The binder covers a patch of the target where a strand and its adjoining loop lie beside a helix, followed by a short turn and the start of another helix. The patch mixes nonpolar surface with charged side chains. The target is a DUF167 domain-containing protein from Elusimicrobiota, possibly one domain of a longer chain, and the binder is a 118-residue nanobody. All structures and outcomes here are computed, and none has been measured.

Target: MGQYIKVKVHAGEKKNRFEQLAPDRFEIWVKAPAQEGRANQAVREVLAQALGVPPEQLSLVKGVTSPSKLFLKRG

Starting nanobody: QVQLQESGGGLVQAGGSLRLSCAASGTDFSLANFGWYRQAPGKERELVAGITKEGDTLYADSVKSRFTISRDNAKNTVYLQMNSLKPEDTAVYYCAAYYSRKSRPFYWGQGTQVTVSS

Modelled complex:
Amino acid sequence: MGQYIKVKVHAGEKKNRFEQLAPDRFEIWVKAPAQEGRANQAVREVLAQALGVPPEQLSLVKGVTSPSKLFLKRG
Amino acid sequence: QVQLQESGGGLVQAGGSLRLSCAASGTDFSLANFGWYRQAPGKERELVAGITKEGDTLYADSVKSRFTISRDNAKNTVYLQMNSLKPEDTAVYYCAAYYSRKSRPFYWGQGTQVTVSS
Repeated sequence: MGQYIKVKVHAGEKKNRFEQLAPDRFEIWVKAPAQEGRANQAVREVLAQALGVPPEQLSLVKGVTSPSKLFLKRG
Repeated sequence: QVQLQESGGGLVQAGGSLRLSCAASGTDFSLANFGWYRQAPGKERELVAGITKEGDTLYADSVKSRFTISRDNAKNTVYLQMNSLKPEDTAVYYCAAYYSRKSRPFYWGQGTQVTVSS
């Protein structure tokens, strides 16, 4: 059964970092700029690393152009 | 076959420092990304720090400014310098290797115990 994970994103930052606020809720800072969805790949990679799973287990379901994103973790 | 061996754990008093090492074999080290994870009793494993093959770092907020991840490609080794240790840092610490390419699993070391006494 999959798990939905809510992410608030801050793009264009000096360093990548994250904070886990709840089992299914993260705040993620990435160096990648926000424009044209470029941050989306970086966010997926940070989230995957934070969860200790391969990035292909994470699908961006909502928020392609929004800092408020929803990922589905398959598994 | 990727193999990872952690070392450098032990008992230390609060405020102290430790340096963990992760020796990697069975992979092209320069192409791998690495992370340090920890698991305390009764808790889920969590990422502490990560470093990409390009040298970009990522830190959990809980260790901000106290821990430093680094890599030495000549020695095929990843390090975690842990300063200002707190009892809350007590855990088994695991090295992990992973790749940006699809369909590659995470590879895990055996772990090294870090115990911080008050």

Numbering runs sequentially along each chain and follows no antibody scheme. At the start, the binder's Leu47 and Leu58 pack around target Phe18 and Gln49. Its Tyr37 and Tyr98 hydrogen-bond to the same glutamine, and its Asp56 forms a salt bridge with target Lys31. In CDR3, binder Phe106 covers the target's Gly52, Val53 and Pro54.

## Mutant 1: P105E/F106M

P105E/F106M is predicted to bind much more tightly than the starting design. Binder Met106 covers target Gly52, Val53 and Pro54 as phenylalanine did, while Glu105, like the proline before it, only grazes Pro54. Binder Tyr98 gains packing on target Pro55, and Ser103 loses a backbone hydrogen bond to target Glu56. A flexible methionine may fit the turn better, or removing proline may let CDR3 settle differently. Both mutations enter the running best.

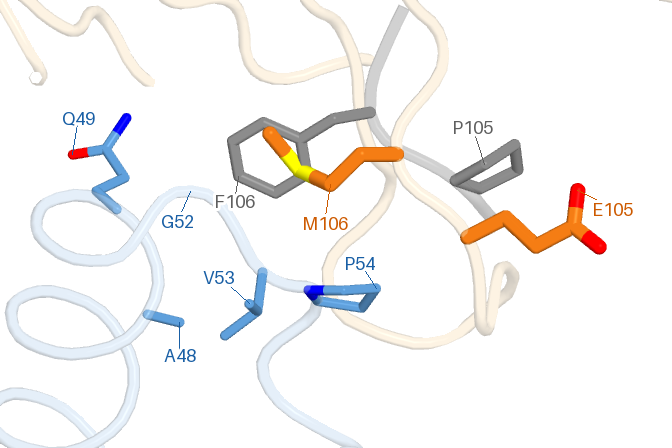
P105E/F106M beside target Gln49, Gly52, Val53 and Pro54, with old side chains gray, new ones orange and target residues blue. Each close-up shows one of several predicted models, with close polar atoms joined by dashes; the discussion ignores those that don't recur across predictions.

## Mutant 2: Y59H/R104S/M106N

With Y59H/R104S/M106N, predicted affinity falls sharply, and the complex cannot be placed reliably. In the running best, binder Arg104 forms a salt bridge with target Glu56, Met106 covers the turn, and Tyr59 skims target Phe18. Serine lacks the charge and asparagine is a poor partner for nonpolar surface, so either could contribute.

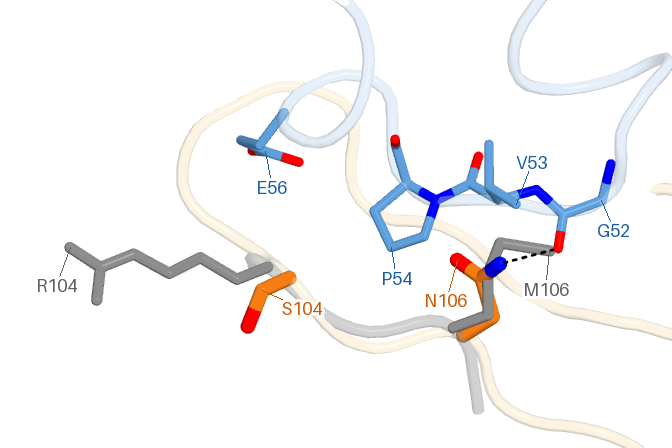
R104S and M106N with target Gly52, Val53, Pro54 and Glu56.

## Mutant 3: D56T/L58I

D56T/L58I comes out far behind in the prediction, with no trustworthy binding geometry. Threonine cannot replace the binder's salt bridge to target Lys31. Binder Leu58 lay against target Asn16, Arg17, Phe18, Val46 and Gln49, and isoleucine, branching closer to the backbone, may fit there poorly.

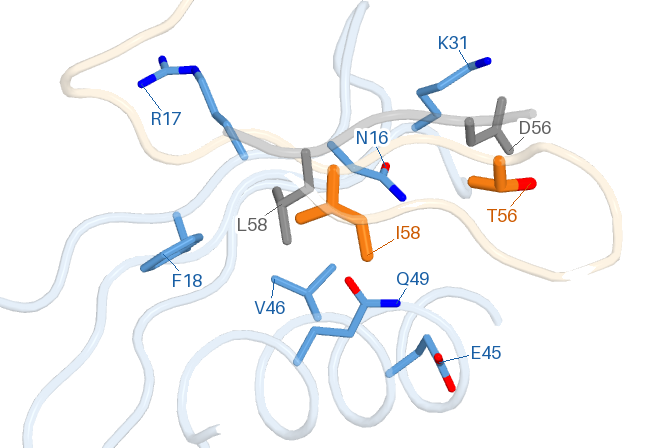
D56T/L58I among target Asn16, Arg17, Phe18, Lys31, Val46 and Gln49.

## Mutant 4: Y98T/S103Y

Y98T/S103Y underperforms in silico. Binder Tyr98 packed on target Gln49 and Pro55, but the shorter threonine makes no lasting contact, and neither does Tyr103. Binder Phe34 gains a backbone hydrogen bond to Gln49, while Asp61 loses a salt bridge with target Arg17. Losing the ring at 98 is a plausible cost.

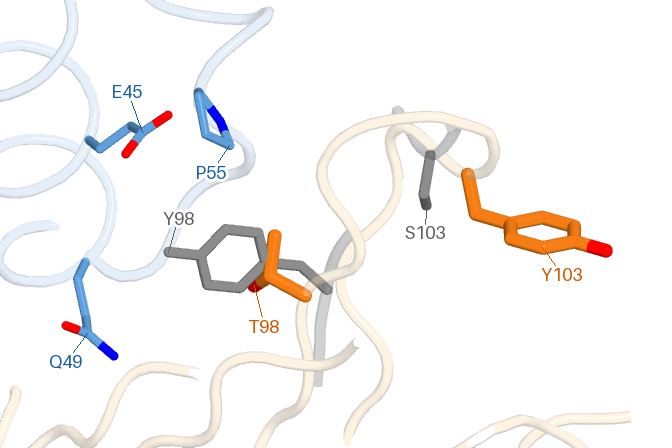
Y98T/S103Y near target Glu45, Gln49 and Pro55.

## Mutant 5: L58M/S100D/R104N

L58M/S100D/R104N is expected to reduce affinity greatly, and its docking is uncertain. It reshapes the binder's well-packed Leu58 and removes the charge that paired with target Glu56. It also puts an acid where binder Ser100 brushed target Glu45, which could be repulsive.

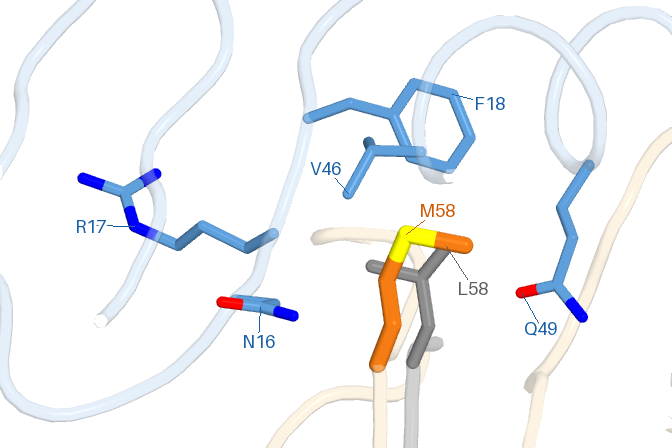
L58M with target Asn16, Arg17, Phe18, Val46 and Gln49.

## Mutant 6: S100Y/M106D

Predicted affinity drops steeply for S100Y/M106D, again without a dependable model of the complex. Aspartate at binder position 106 would bring a charge against the nonpolar target turn, where shedding its water is costly. The bulky tyrosine replacing Ser100 near target Glu45 may add to the problem.

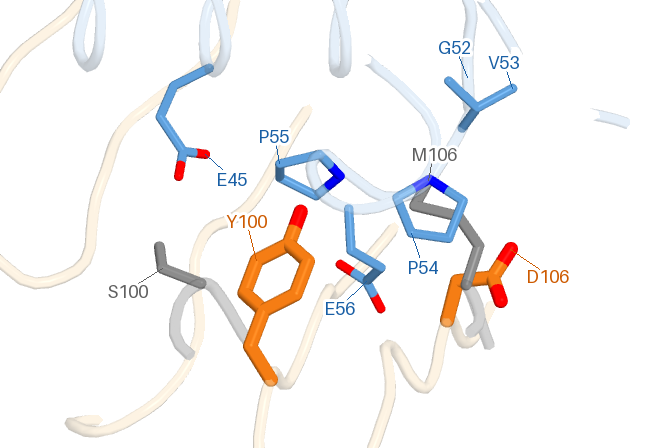
S100Y/M106D with target Glu45 and the stretch from Gly52 to Glu56.

## Mutant 7: D56S/R104G

D56S/R104G is predicted to bind far more weakly. Binder Ser56 no longer holds target Lys31, and Gly104 only skims target Pro54, Glu56 and Gln57, where arginine had packed and paired with Glu56. The lost salt bridges probably matter, though their shares cannot be separated.

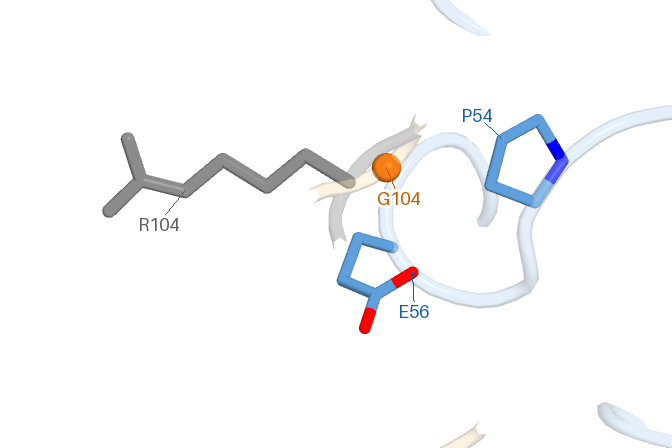
R104G beside target Pro54 and Glu56.

## Mutant 8: S103I

On its own, S103I comes out behind in the prediction. Binder Ser103 grazed target Glu56, and isoleucine merely grazes Glu56 and Pro54. These contacts do not explain the loss, although a branched, nonpolar residue may sit badly in this part of the loop.

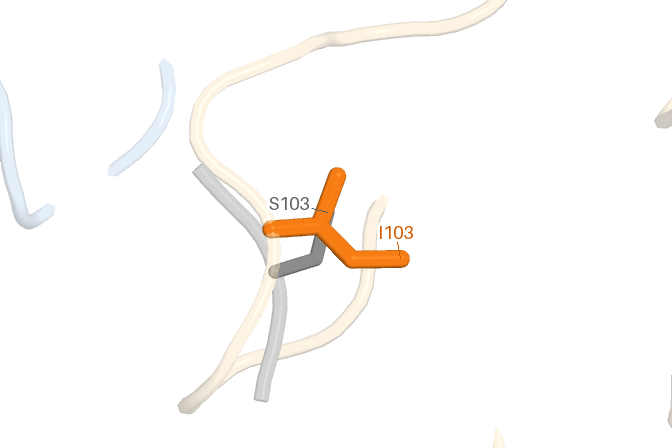
S103I, with no target residue close enough to be drawn.

## Mutant 9: S100L/E105A

For S100L/E105A, predicted affinity falls. Binder Leu100 loses serine's light touch on target Glu45, and Ala105 stays at the edge of target Pro54. Binder Lys64 is no longer near the like-charged target Arg17, which should if anything help, so the contacts leave this result unexplained.

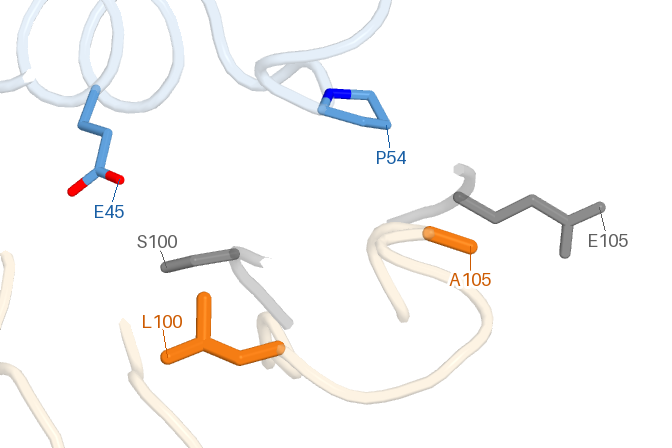
S100L/E105A near target Glu45 and Pro54.

## Mutant 10: Y98K/S100N

Y98K/S100N underperforms badly in silico and yields no reliable bound arrangement. Lysine lacks the flat ring that binder Tyr98 laid against target Gln49 and Pro55. That seems a likelier cause than replacing the peripheral Ser100, but neither is tested alone.

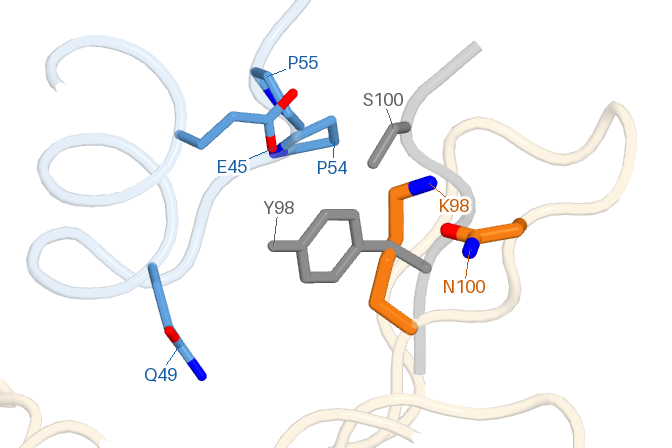
Y98K/S100N with target Glu45, Gln49, Pro54 and Pro55.

## Mutant 11: Y98K/S103N/E105W

Y98K/S103N/E105W is expected to reduce affinity severely, with the binder's placement again in doubt. Binder Ser103 and Glu105 had only marginal contact with the target. The mutation shared with the previous mutant is Y98K, which strengthens the suspicion that the tyrosine's packing matters.

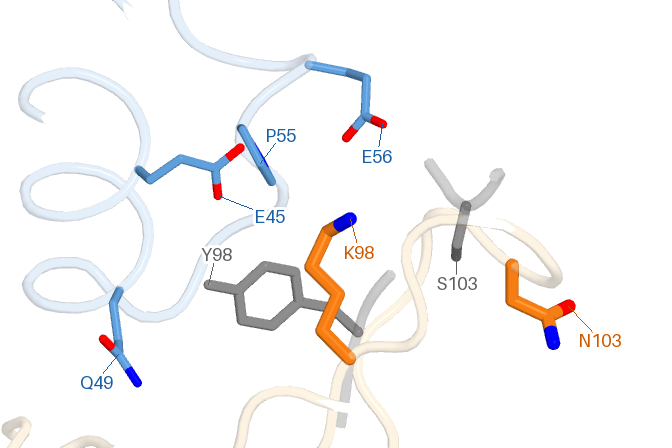
Y98K and S103N with target Glu45, Gln49, Pro55 and Glu56.

## Mutant 12: A32L/T57P

A32L/T57P comes out ahead in the prediction. Binder position 32 makes no lasting target contact before or after, and Pro57 skims target Asn16 as threonine did. Binder Asp61 even loses its salt bridge with target Arg17, so contacts do not account for the gain. Proline might stiffen the backbone between binder Asp56 and Leu58. Both mutations join the running best.

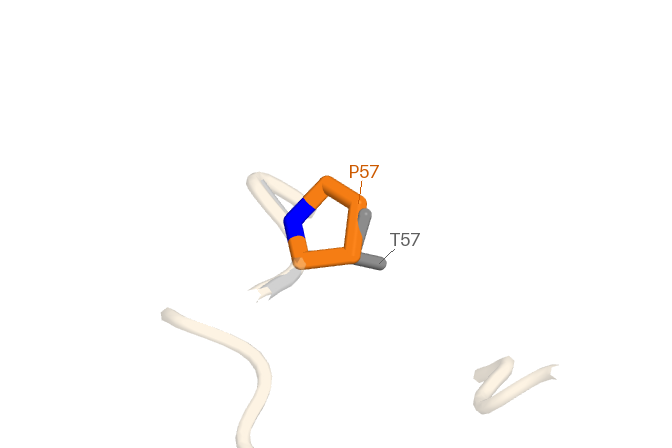
T57P, with no target residue near enough to appear.

## Mutant 13: R104K

Predicted affinity rises with R104K. Arginine at this binder position packed on target Glu56. Lysine packs on both Glu56 and Gln57 and makes a backbone hydrogen bond to Gln57, though it also nears the positive target Arg74. Binder Asp61 regains its salt bridge with target Arg17. The slimmer side chain may let the loop sit closer, and it is carried forward.

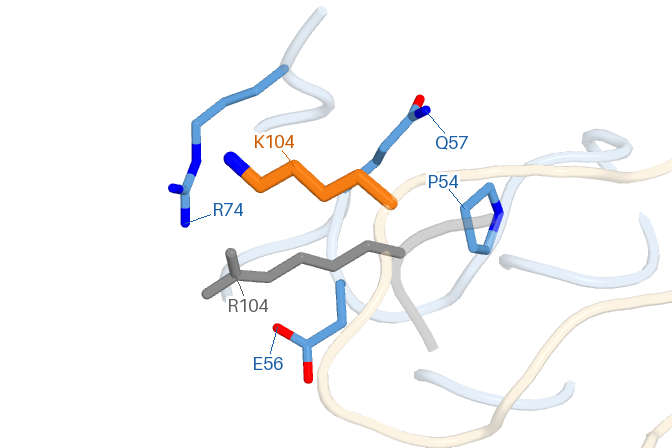
R104K among target Pro54, Glu56, Gln57 and Arg74.

## Mutant 14: N33T/K102G/S103G

N33T/K102G/S103G outperforms the running best in silico. Binder Asn33 only brushed target Glu45, whereas Thr33 packs on target Gln49, which binder Tyr98 stops packing against. Gly102 gives up a backbone hydrogen bond to target Glu56, and Gly103 remains marginal. Binder Lys104 loses its packing on Glu56 and its bond to Gln57. The new threonine contact or a more pliable loop may outweigh these losses. All three mutations are kept.

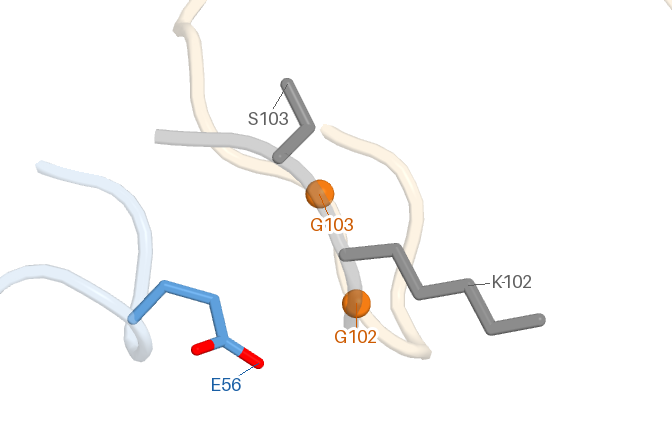
K102G and S103G beside target Glu56.

## Mutant 15: T33L/Y59R/R101Q

T33L/Y59R/R101Q is predicted to bind much more weakly. Binder Leu33 barely reaches target Gln49, and Tyr98 resumes packing there. Binder Arg59 grazes target Phe18, as tyrosine did, and also Lys15, a like charge. Position 101 has no lasting contact either way. Poorer fit at 33 or repulsion at 59 could be responsible.

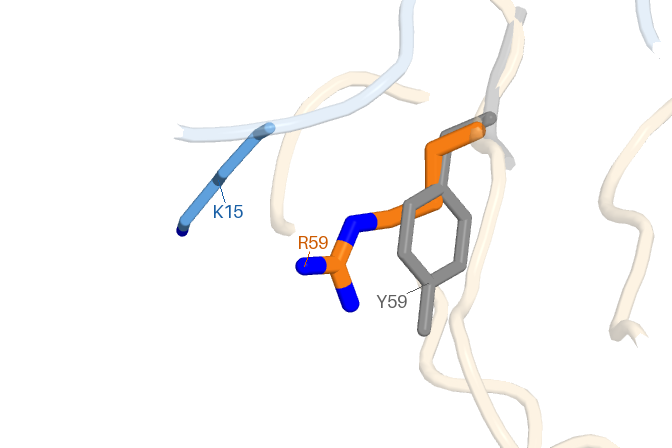
Y59R near target Lys15.

## Mutant 16: G50N/G103K

With G50N/G103K, predicted affinity falls a long way. Binder Asn50 packs on target Gln49, which glycine only grazed, and Gly102 gains a backbone hydrogen bond to target Glu56. Lys103 just skims Glu56. Added contacts evidently need not help: asparagine may crowd Gln49, or the loop may need its glycine at 103.

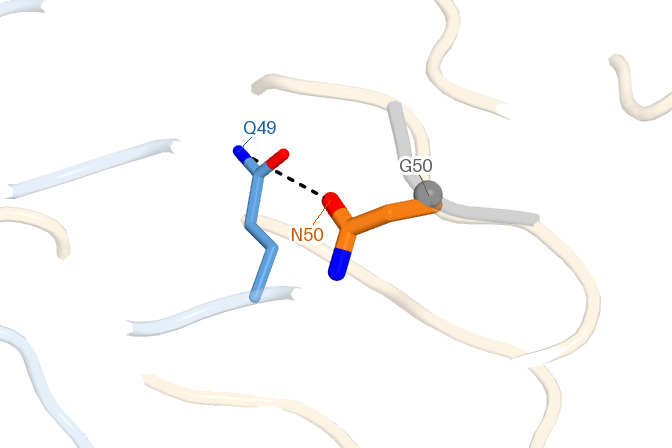
G50N against target Gln49.

## Mutant 17: K104R

K104R comes out level with the running best in the prediction, and lysine stays. Either binder residue only grazes target Pro54 and Gln57. Lysine's earlier advantage apparently depended on contacts that faded with mutant 14.

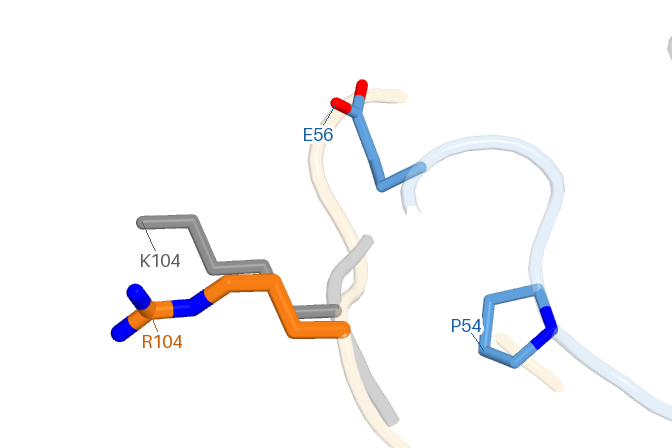
K104R near target Pro54 and Glu56.

## What the predictions favor

The best design overall is mutant 14, carrying A32L/N33T/T57P/K102G/S103G/R104K/P105E/F106M. It is predicted to bind much more tightly than the start, with a confidently modelled interface.

Final nanobody: QVQLQESGGGLVQAGGSLRLSCAASGTDFSLLTFGWYRQAPGKERELVAGITKEGDPLYADSVKSRFTISRDNAKNTVYLQMNSLKPEDTAVYYCAAYYSRGGKEMYWGQGTQVTVSS

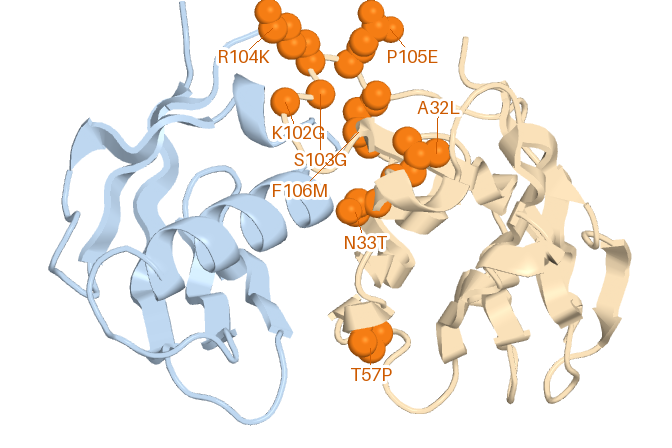
The final complex, with the target pale blue, the binder pale orange and side chains that differ from the start as orange spheres.

The predictions favor nonpolar cover over two parts of the target. Around target Phe18 and Gln49, binder Leu47 and Leu58 supply it, and mutants with isoleucine or methionine at 58 fall far behind. Over target Gly52 to Pro55, they favor methionine at binder position 106 and an aromatic ring at 98. Target Gln49 also takes packing from the small Thr33 and a backbone hydrogen bond from binder Tyr37, while target Lys31 appears to want the acid at binder position 56. Tyr37 and Leu47 are never varied, and most other preferences are inferred from combined mutations.

At the edge, the predictions favor small residues at binder positions 50, 100 and 103, with lysine or arginine at 104. Avoid polar or charged replacements at 106, loss of the ring at 98 or the acid at 56, and bulk at 103.